# Interface mutations in a minibinder against a FadR/GntR family regulator

The target is a FadR/GntR family transcriptional regulator from an unclassified Caballeronia.

Target sequence: MQLRYIIEPSAAALAARTSGPRAATQFRDMQARFKDALLRNDLIDAASCDLTFHQAIATYSGNDILAEISHSFEDRIGKSQRFPLANTPRLIEAFEEHEHIVAAIVGGNASAALSAMQHHLRSAAERAGVAFTIP

Starting binder sequence: MEYSPEQLAQALHKASQNPLFARIQKEVFPKYRPAILGGGSFEYRERAVIKFLNELVRRVEEAERQ

A model of the two together, with the target as the first chain:
């Protein structure tokens, strides 16, 4: 939603600058679990993997204030996003979007991480049926 | 306040590259923290975050001009 779109792309860019290759194992493990959940059609586990991914980006940003803000809104954001992930073909789109973000973060490319997260959030809003105004 | 949400996202990213970002963030955040982390409505708390981010970006931009 609006707040996520303002904060999360910058958090991803900071994660690329701050953590970069050091985050590789953690993000690759998270993505492996997400892929496995999707192959098993375990939508509850897939939603949990999605939440864990976004929480990890805030953590790896190294910015405690942005992370604190993100975590304080977690209950509403997490609950509102779970049901729209019920469609397995559209969940594969989310997995692929996460892959682009991870590649940018691990590669230390802050600009690419920002852009990949913006794309992901616009696509997630579209999948959830929420109008997302583009300037 | 002049920034749209999209403009604020880009301005925040640019500001975060400034070496003074973290210091200015720590100077500004306490003013907004009670509203952001308090028990107010989602809309009230969201507006407080947006006000915080706008002031943060403005302060970093001012520091860049010196």
């Amino acid at each position: 939603m609006q707040l996520r779109y303002i904060i999360e792309p910058s958090a991803a860019a900071l994660a690329a600058r701050t953590s970069g290759p050091r985050a590789a194992t953690q993000f690759r493990d998270m993505q492996a679990r997400f892929k496995d959940a999707l192959l098993r059609n375990d939508l509850i586990d897939a939603a949990s993997c999605d939440l864990t991914f976004h929480q990890a980006i805030a953590t790896y940003s190294g910015n405690d204030i942005l992370a604190e803000i993100s975590h304080s809104f977690e209950d509403r954001i997490g609950k509102s996003q779970r049901f729209p992930l019920a469609n397995t073909p559209r969940l594969i789109e989310a997995f692929e979007e996460h892959e682009h973000i991870v590649a940018a973060i691990v590669g230390g490319n802050a600009s690419a991480a920002l852009s990949a997260m913006q794309h992901h959030l616009r696509s997630a809003a579209e999948r959830a049926g929420v109008a997302f105004t583009i300037p | 306040m002049e920034y749209s949400p999209e403009q604020l996202a880009q301005a925040l990213h640019k500001a975060s590259q400034n070496p003074l970002f973290a210091r200015i963030q720590k100077e500004v955040f306490p003013k907004y923290r009670p509203a952001i982390l308090g028990g107010g409505s989602f809309e009230y708390r969201e507006r407080a975050v947006i006000k915080f981010l706008n002031e943060l970006v403005r302060r970093v931009e001012e520091a860049e001009r010196q």

All structures described here, and all gains, losses and neutral effects, are computed rather than measured.

## The binder's first helix and its neighbors

The first variant carries L12Y/I50V. In the starting binder, L12 on the first helix rests against target S10, and I50 on the third helix only grazes target I6. Swapping in L12Y/I50V is predicted to leave an about equally good binder. Y12 reaches target I7 as well as S10, while V50 makes no lasting contact. The ring appears to fit, but the pair brings no net benefit, and the starting sequence remains the working design.

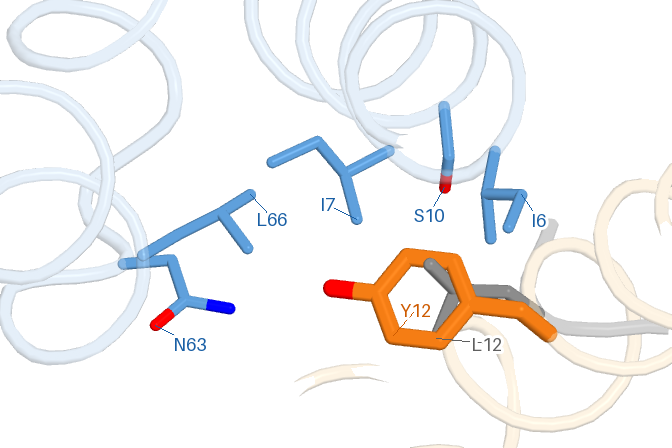
Binder mutation L12Y near target I6, I7, S10 and L66, with the old side chain in gray, the new one in orange and target residues in blue. The close-ups each come from a single predicted structure, whose polar contacts are dashed; the description keeps to bonds found in a majority of the models.

A9S/F29W alters binder A9, which lies against target I6, and F29 on the second helix, which covers target I65 and I69. Applied to this binder, the pair is predicted to be neutral and is not kept. S9 touches target Y5 and I6 and hydrogen-bonds to the Y5 backbone, while its own backbone bonds to target S10. W29 meets the same isoleucines as before, suggesting that the larger ring finds little extra surface.

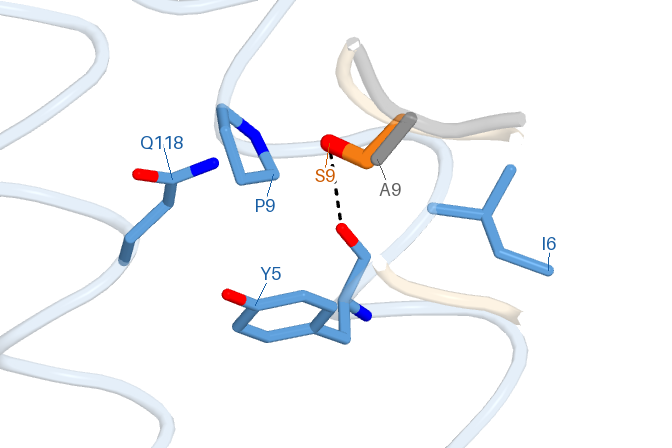
Binder mutation A9S beside target Y5, I6, P9 and Q118.

In L8M/E46M, methionine replaces binder L8, which contacts target I6, and E46 on the third helix, which contacts target L3. This variant's predicted engagement with the target remains steady, and it is set aside. M8 stays on I6, while M46 shifts to target Q2. Elsewhere, binder L12 gains target L66 and binder L53 loses target I7, among other rearrangements that may cancel out.

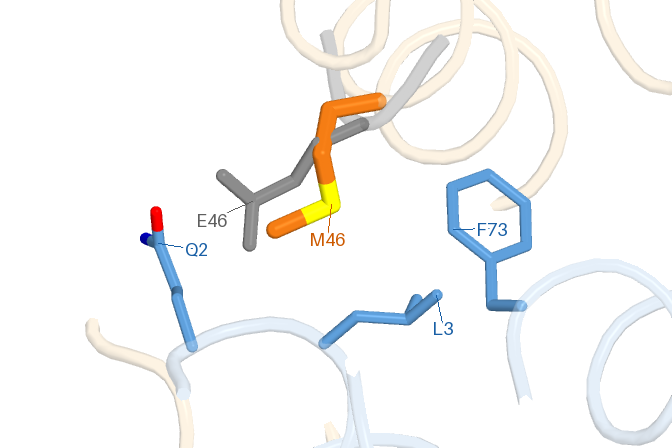
Binder mutation E46M with target Q2, L3 and F73.

L12A shortens the binder leucine that rests against target S10. The mutation weakens predicted binding, so leucine stays. A12 scarcely reaches S10, the backbone of binder H13 loses its hydrogen bond to that serine, and binder L53 parts from target I7. New contacts appear elsewhere, but position 12 probably needs more bulk than a methyl group supplies.

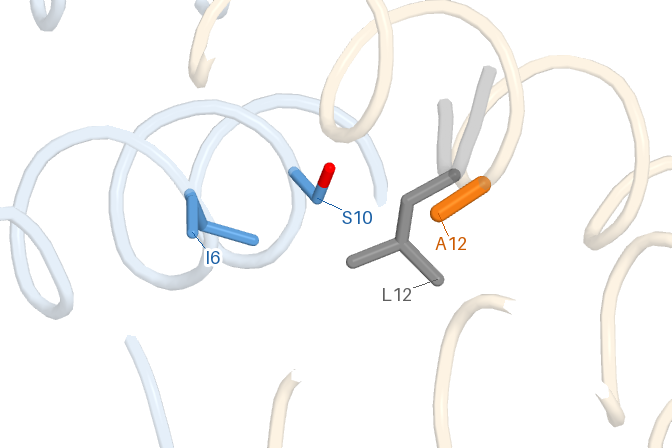
Binder mutation L12A facing target I6 and S10.

A9S is next made alone, at the binder alanine that touches target I6. With this mutation, computed affinity stays about where it was, and alanine is retained. S9 keeps the I6 contact and again hydrogen-bonds to the backbone of target Y5. A hydroxyl must give up water to form such a bond, which may explain why nothing is gained.

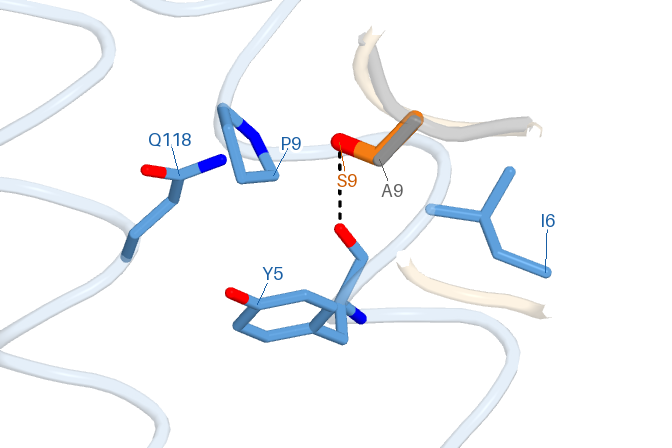
Binder mutation A9S among target Y5, I6, P9 and Q118.

## Around target E68, I69 and F73

F29Y adds a hydroxyl to the binder ring that covers target I65 and I69. Swapping it in is predicted to give a stronger binder, and F29Y enters the working design. Y29 keeps both isoleucine contacts and hydrogen-bonds to target E68, while binder L12 picks up target I6. Tyrosine probably suits this site because it spans a nonpolar patch and reaches the carboxylate at its edge. The tryptophan tried earlier made no such bond.

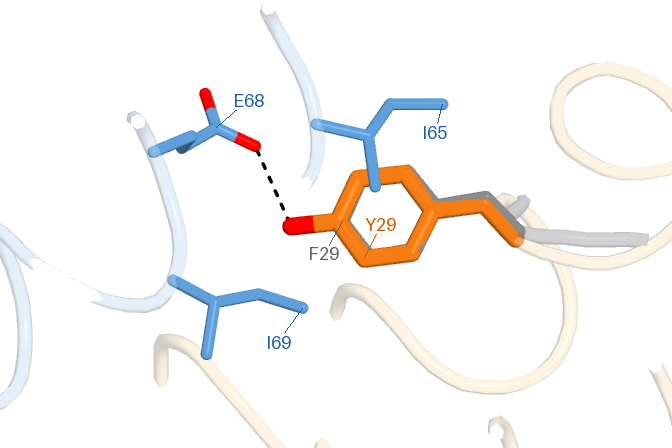
Binder mutation F29Y with target I65, E68 and I69.

I36T/E46L changes binder I36, a second-helix residue in glancing contact with target I69, S72 and F73, and binder E46, which lies on target L3. Applied to the working design, the pair is predicted to be strongly detrimental and is discarded. T36 still brushes I69 and F73, and L46 still meets L3, so the contacts do not explain a loss this large. The variant does not separate the two mutations' effects.

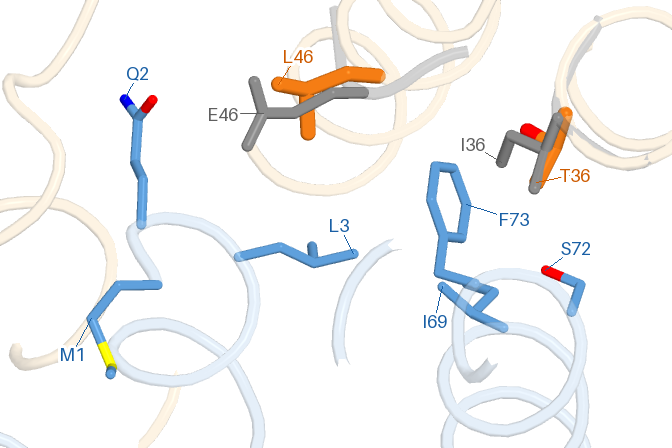
Binder mutations E46L and I36T with target M1, Q2, L3, I69, S72 and F73.

## Along the target's N-terminal helix

H13F/V49A involves two binder helices. H13 touches target L114 and hydrogen-bonds through its backbone to target S10, while V49 contacts target L3, I69 and F73. This variant's engagement with the target is predicted to intensify, and both mutations join F29Y in the working design.

F13 keeps the backbone bond and settles among target A13, L14, R17 and A110, whose aliphatic portions plausibly suit a nonpolar ring. A49 retains only L3. Binder E46 gains a hydrogen bond to the backbone of target Q2, and binder E6 and L12 reach target Q118 and L66, respectively. The smaller residue at 49 may let the third helix sit differently, but neither mutation can be credited alone.

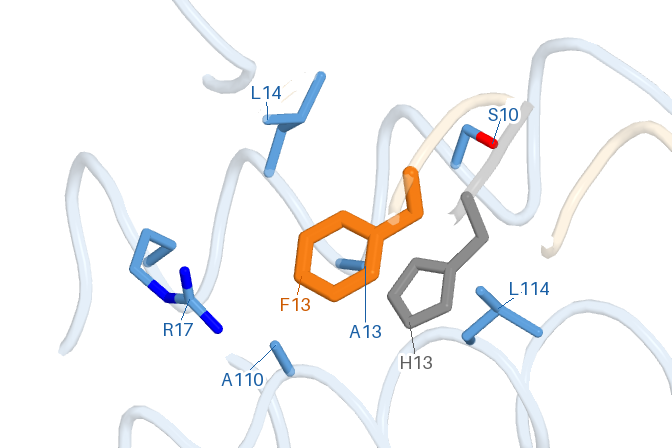
Binder mutation H13F with target S10, A13, L14, R17, A110 and L114.

Q7E/A9G falls in the binder's first helix, where Q7 has no stable partner and A9 now touches target I6 and P9. The pair has essentially no effect on predicted binding and is not adopted. E7 remains out of contact, G9 only skims target I6, S10 and L114, and binder F13 adds packing against S10. The methyl group at position 9 thus seems to contribute little.

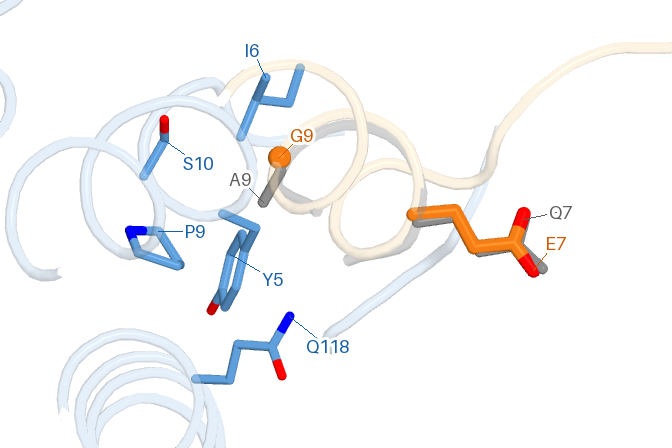
Binder mutations A9G and Q7E, shown with target Y5, I6, P9, S10 and Q118.

L12I/E46L replaces binder L12, which contacts target S10 and L66, and E46, which rests on target L3 and hydrogen-bonds to the backbone of target Q2 and L3. With these mutations, affinity is expected to decrease, and neither is kept. I12 holds S10 but not L66, and L46 touches L3 without the hydrogen bonds. Binder F13 also loses its backbone bond to S10. The different branching at 12, the missing carboxylate at 46, or both could be responsible.

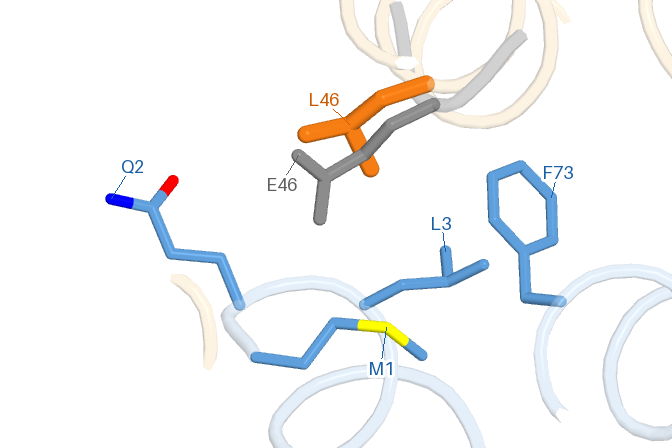
Binder mutation E46L beside target M1, Q2, L3 and F73.

## Target N63 and the margins of the interface

Q25M changes a glutamine on the binder's second helix that hydrogen-bonds to target N63 and lies against target I65. Swapping in methionine is predicted to leave a weaker binder, so glutamine stays. M25 touches target N63, I65 and L66 but forms no hydrogen bond, and binder L12 loses L66. Broader packing apparently does not make up for the amide's polar interaction.

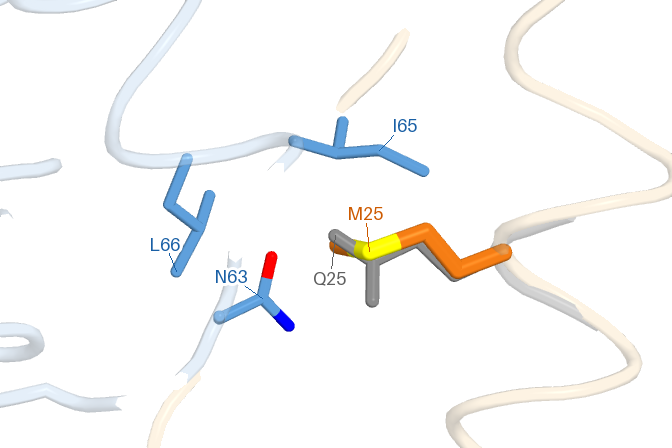
Binder mutation Q25M with target N63, I65 and L66.

A22N lies on the same binder helix, at an alanine with no persistent target contact. In this binder, the mutation is predicted to be neutral, and it is not carried forward. N22 likewise finds no partner, as expected for a position outside the interface. Farther away, binder I50 gains target M1 and binder E46 loses its bond to the target Q2 backbone, with no evident net effect.

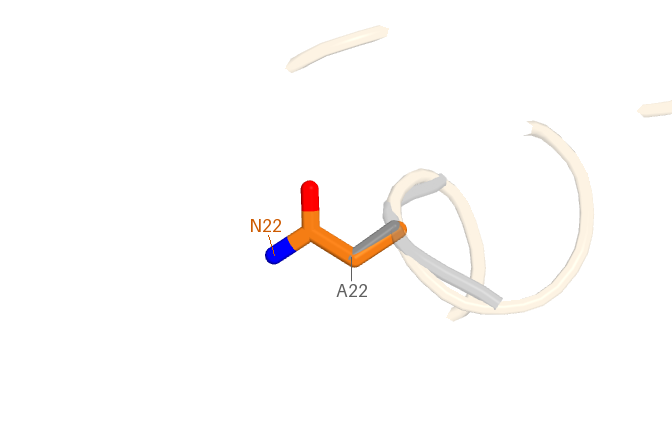
Binder mutation A22N, with no target residue near enough to be drawn.

A9G/Q25M removes the binder methyl group that touches target I6 and P9, together with the amide that bonds to target N63. The variant's modelled engagement with the target fades, and it is dropped. G9 makes a backbone hydrogen bond to target S10, and M25 again lies on target N63, I65 and L66. Binder E6 and L12 lose target Q118 and L66, respectively. Since Q25M was unfavorable alone and A9G was tolerated alongside Q7E, position 25 is the likelier cause.

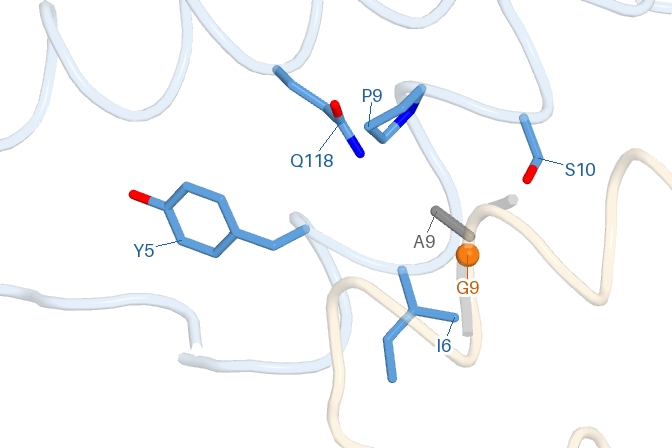
Binder mutation A9G near target Y5, I6, P9, S10 and Q118.

Q10E places a negative charge on the binder's first helix, where Q10 leans on target L114. The mutation makes no appreciable difference to predicted binding, and the working design is unchanged. E10 keeps the same contact. The two side chains are nearly identical in shape, so this contact probably depends little on the terminal group's charge.

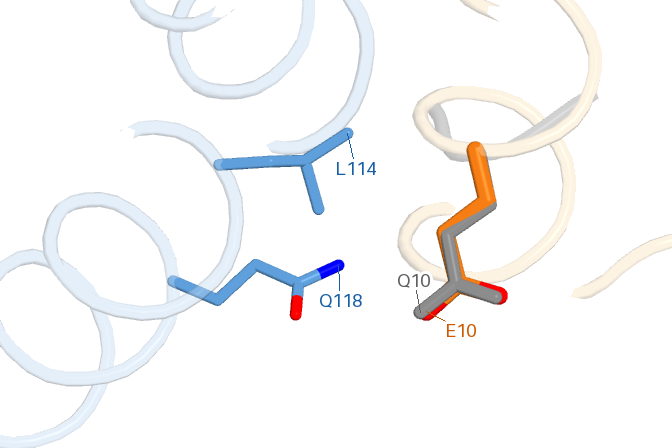
Binder mutation Q10E beside target L114 and Q118.

## The target's N-terminus, N63 and the surfaces near R17 and E68

Q25I/E46Y replaces binder Q25, the hydrogen-bond partner of target N63, and E46, the partner of the target Q2 and L3 backbone. With both mutations present, computed affinity falls sharply, and the variant is rejected. I25 contacts target N63, I65 and L66, and Y46 rests on L3, but neither preserves the hydrogen bonds. Nearby packing also shifts, with binder F21 gaining target L66 and binder F13 losing target L14. The missing polar interactions are a plausible cause.

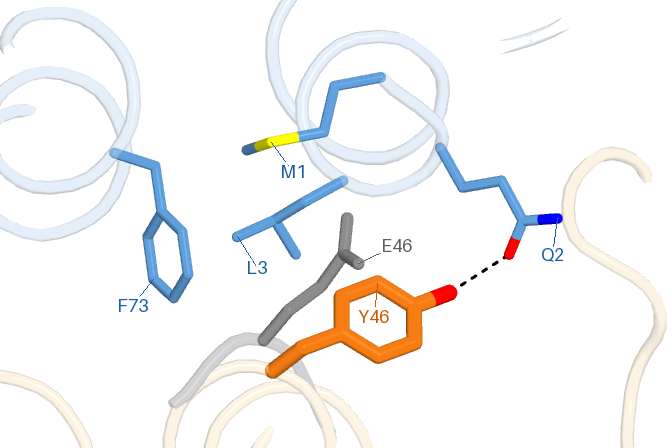
Binder mutation E46Y with target M1, Q2, L3 and F73.

E46Y alone removes the binder carboxylate at target Q2 and L3 while leaving binder Q25 intact. Swapping in tyrosine is predicted to yield a much weaker binder, so glutamate stays. Y46 retains only the packing on L3. Binder E6 loses target Q118, and binder F13 loses both target L14 and its bond to target S10.

This mutation is therefore sufficient for a large loss. Backbone NH groups at the start of a helix are good partners for a carboxylate, and a bulky ring may also disturb how the binder sits. The neutral result with L8M/E46M came from a more flexible replacement, in a design where E46 had not formed these bonds.

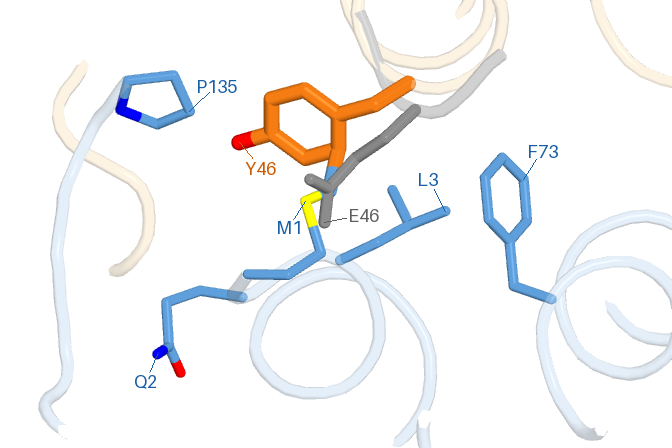
Binder mutation E46Y with target M1, Q2, L3, F73 and P135.

E2M/Q25V changes binder E2, a loop residue with no regular target contact, and Q25, which meets target N63 and I65. Applied to the working design, the pair is predicted to be detrimental and is not kept. M2 remains free of the target, while V25 touches only I65. The loss more likely arises at position 25, where valine cannot supply the hydrogen bond.

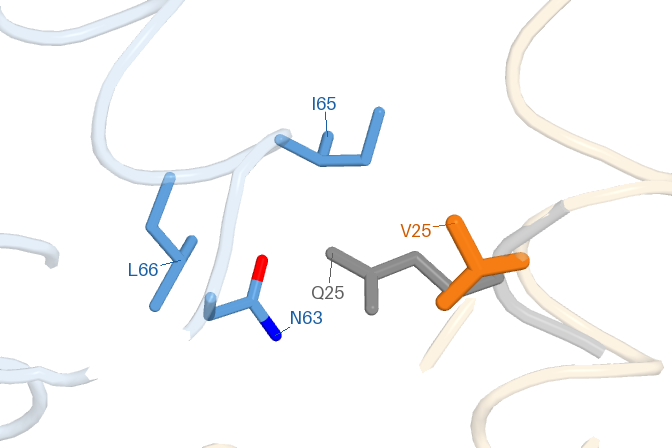
Binder mutation Q25V near target N63, I65 and L66.

Q25G removes the entire binder side chain that bonds to target N63 and rests on target I65. The mutation weakens modelled binding, and glutamine is again retained. G25 makes only marginal contact with I65, although binder S16 gains target L14. Glycine may also destabilize the helix, but the feature shared by every replacement at position 25 is the missing bond to N63.

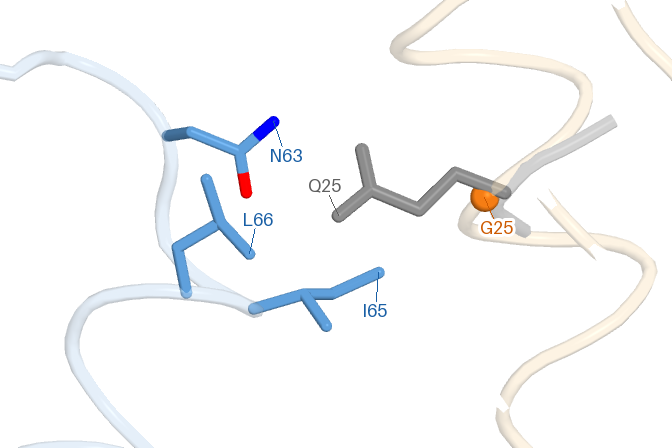
Binder mutation Q25G with target N63, I65 and L66.

F13E/Y29F alters binder F13, which lies among target A13, L14, R17 and A110, and Y29, which covers target I65 and I69 and bonds to target E68. This variant's engagement with the target is predicted to fade, and it is not adopted. E13 keeps A13 and the backbone bond to target S10, touches target L114 and forms a salt bridge with R17, but gives up L14 and A110. F29 keeps the isoleucines and loses the E68 bond. Reversing the favorable F29Y could account for the decline, so the effect of F13E itself is unresolved.

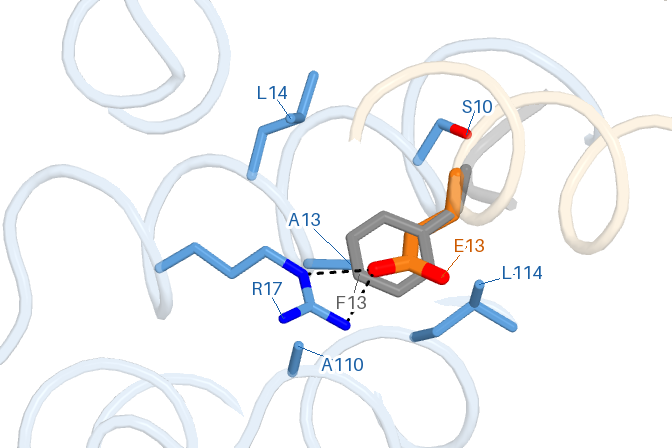
Binder mutation F13E with target S10, A13, L14, R17, A110 and L114.

## The interface as a whole

The best design overall carries H13F/F29Y/V49A. It is predicted to bind far better than the starting design, and its interface is modelled with confidence.

Final binder sequence: MEYSPEQLAQALFKASQNPLFARIQKEVYPKYRPAILGGGSFEYRERAAIKFLNELVRRVEEAERQ

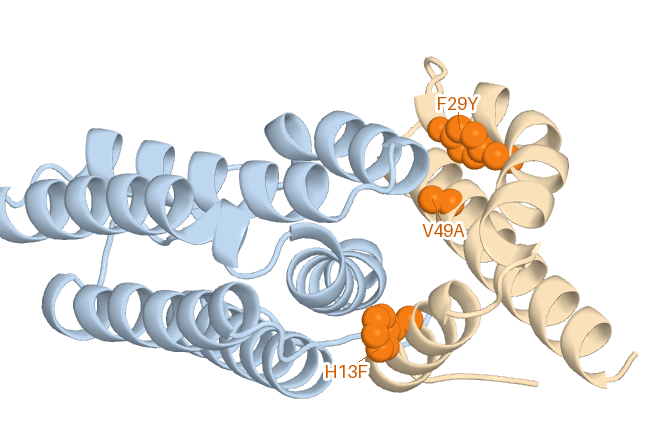
The final complex, with the target in pale blue, the binder in pale orange and the side chains introduced by H13F/F29Y/V49A as orange spheres.

The predictions favor a binder that covers the target's nonpolar surface and places specific polar groups around it. Binder L8, A9, I50 and L53 gather on target I6, F52 covers target I65 and I69, and F42 lies against target M1, F73 and R76. Binder E6 and R33 form salt bridges with target R122 and E68, respectively, and binder R45 hydrogen-bonds to target S72, although these three positions were never varied.

The clearest preferences are for three binder side chains that both pack and form hydrogen bonds: glutamine at 25 for target N63, tyrosine at 29 for target E68, and glutamate at 46 for the backbone of target Q2 and L3. Binder position 12 favors a sizeable side chain such as leucine. Phenylalanine at 13 and alanine at 49 are favored as a pair, while the changes tried at binder positions 7, 9, 10 and 22 appear to matter little.

The predictions argue against shrinking binder L12 to alanine, replacing Q25 with glycine or a nonpolar residue, and placing tyrosine at 46. They also disfavor both combinations containing E46L. On this target, extra nonpolar contact is not predicted to repay the loss of a well-placed side-chain hydrogen bond.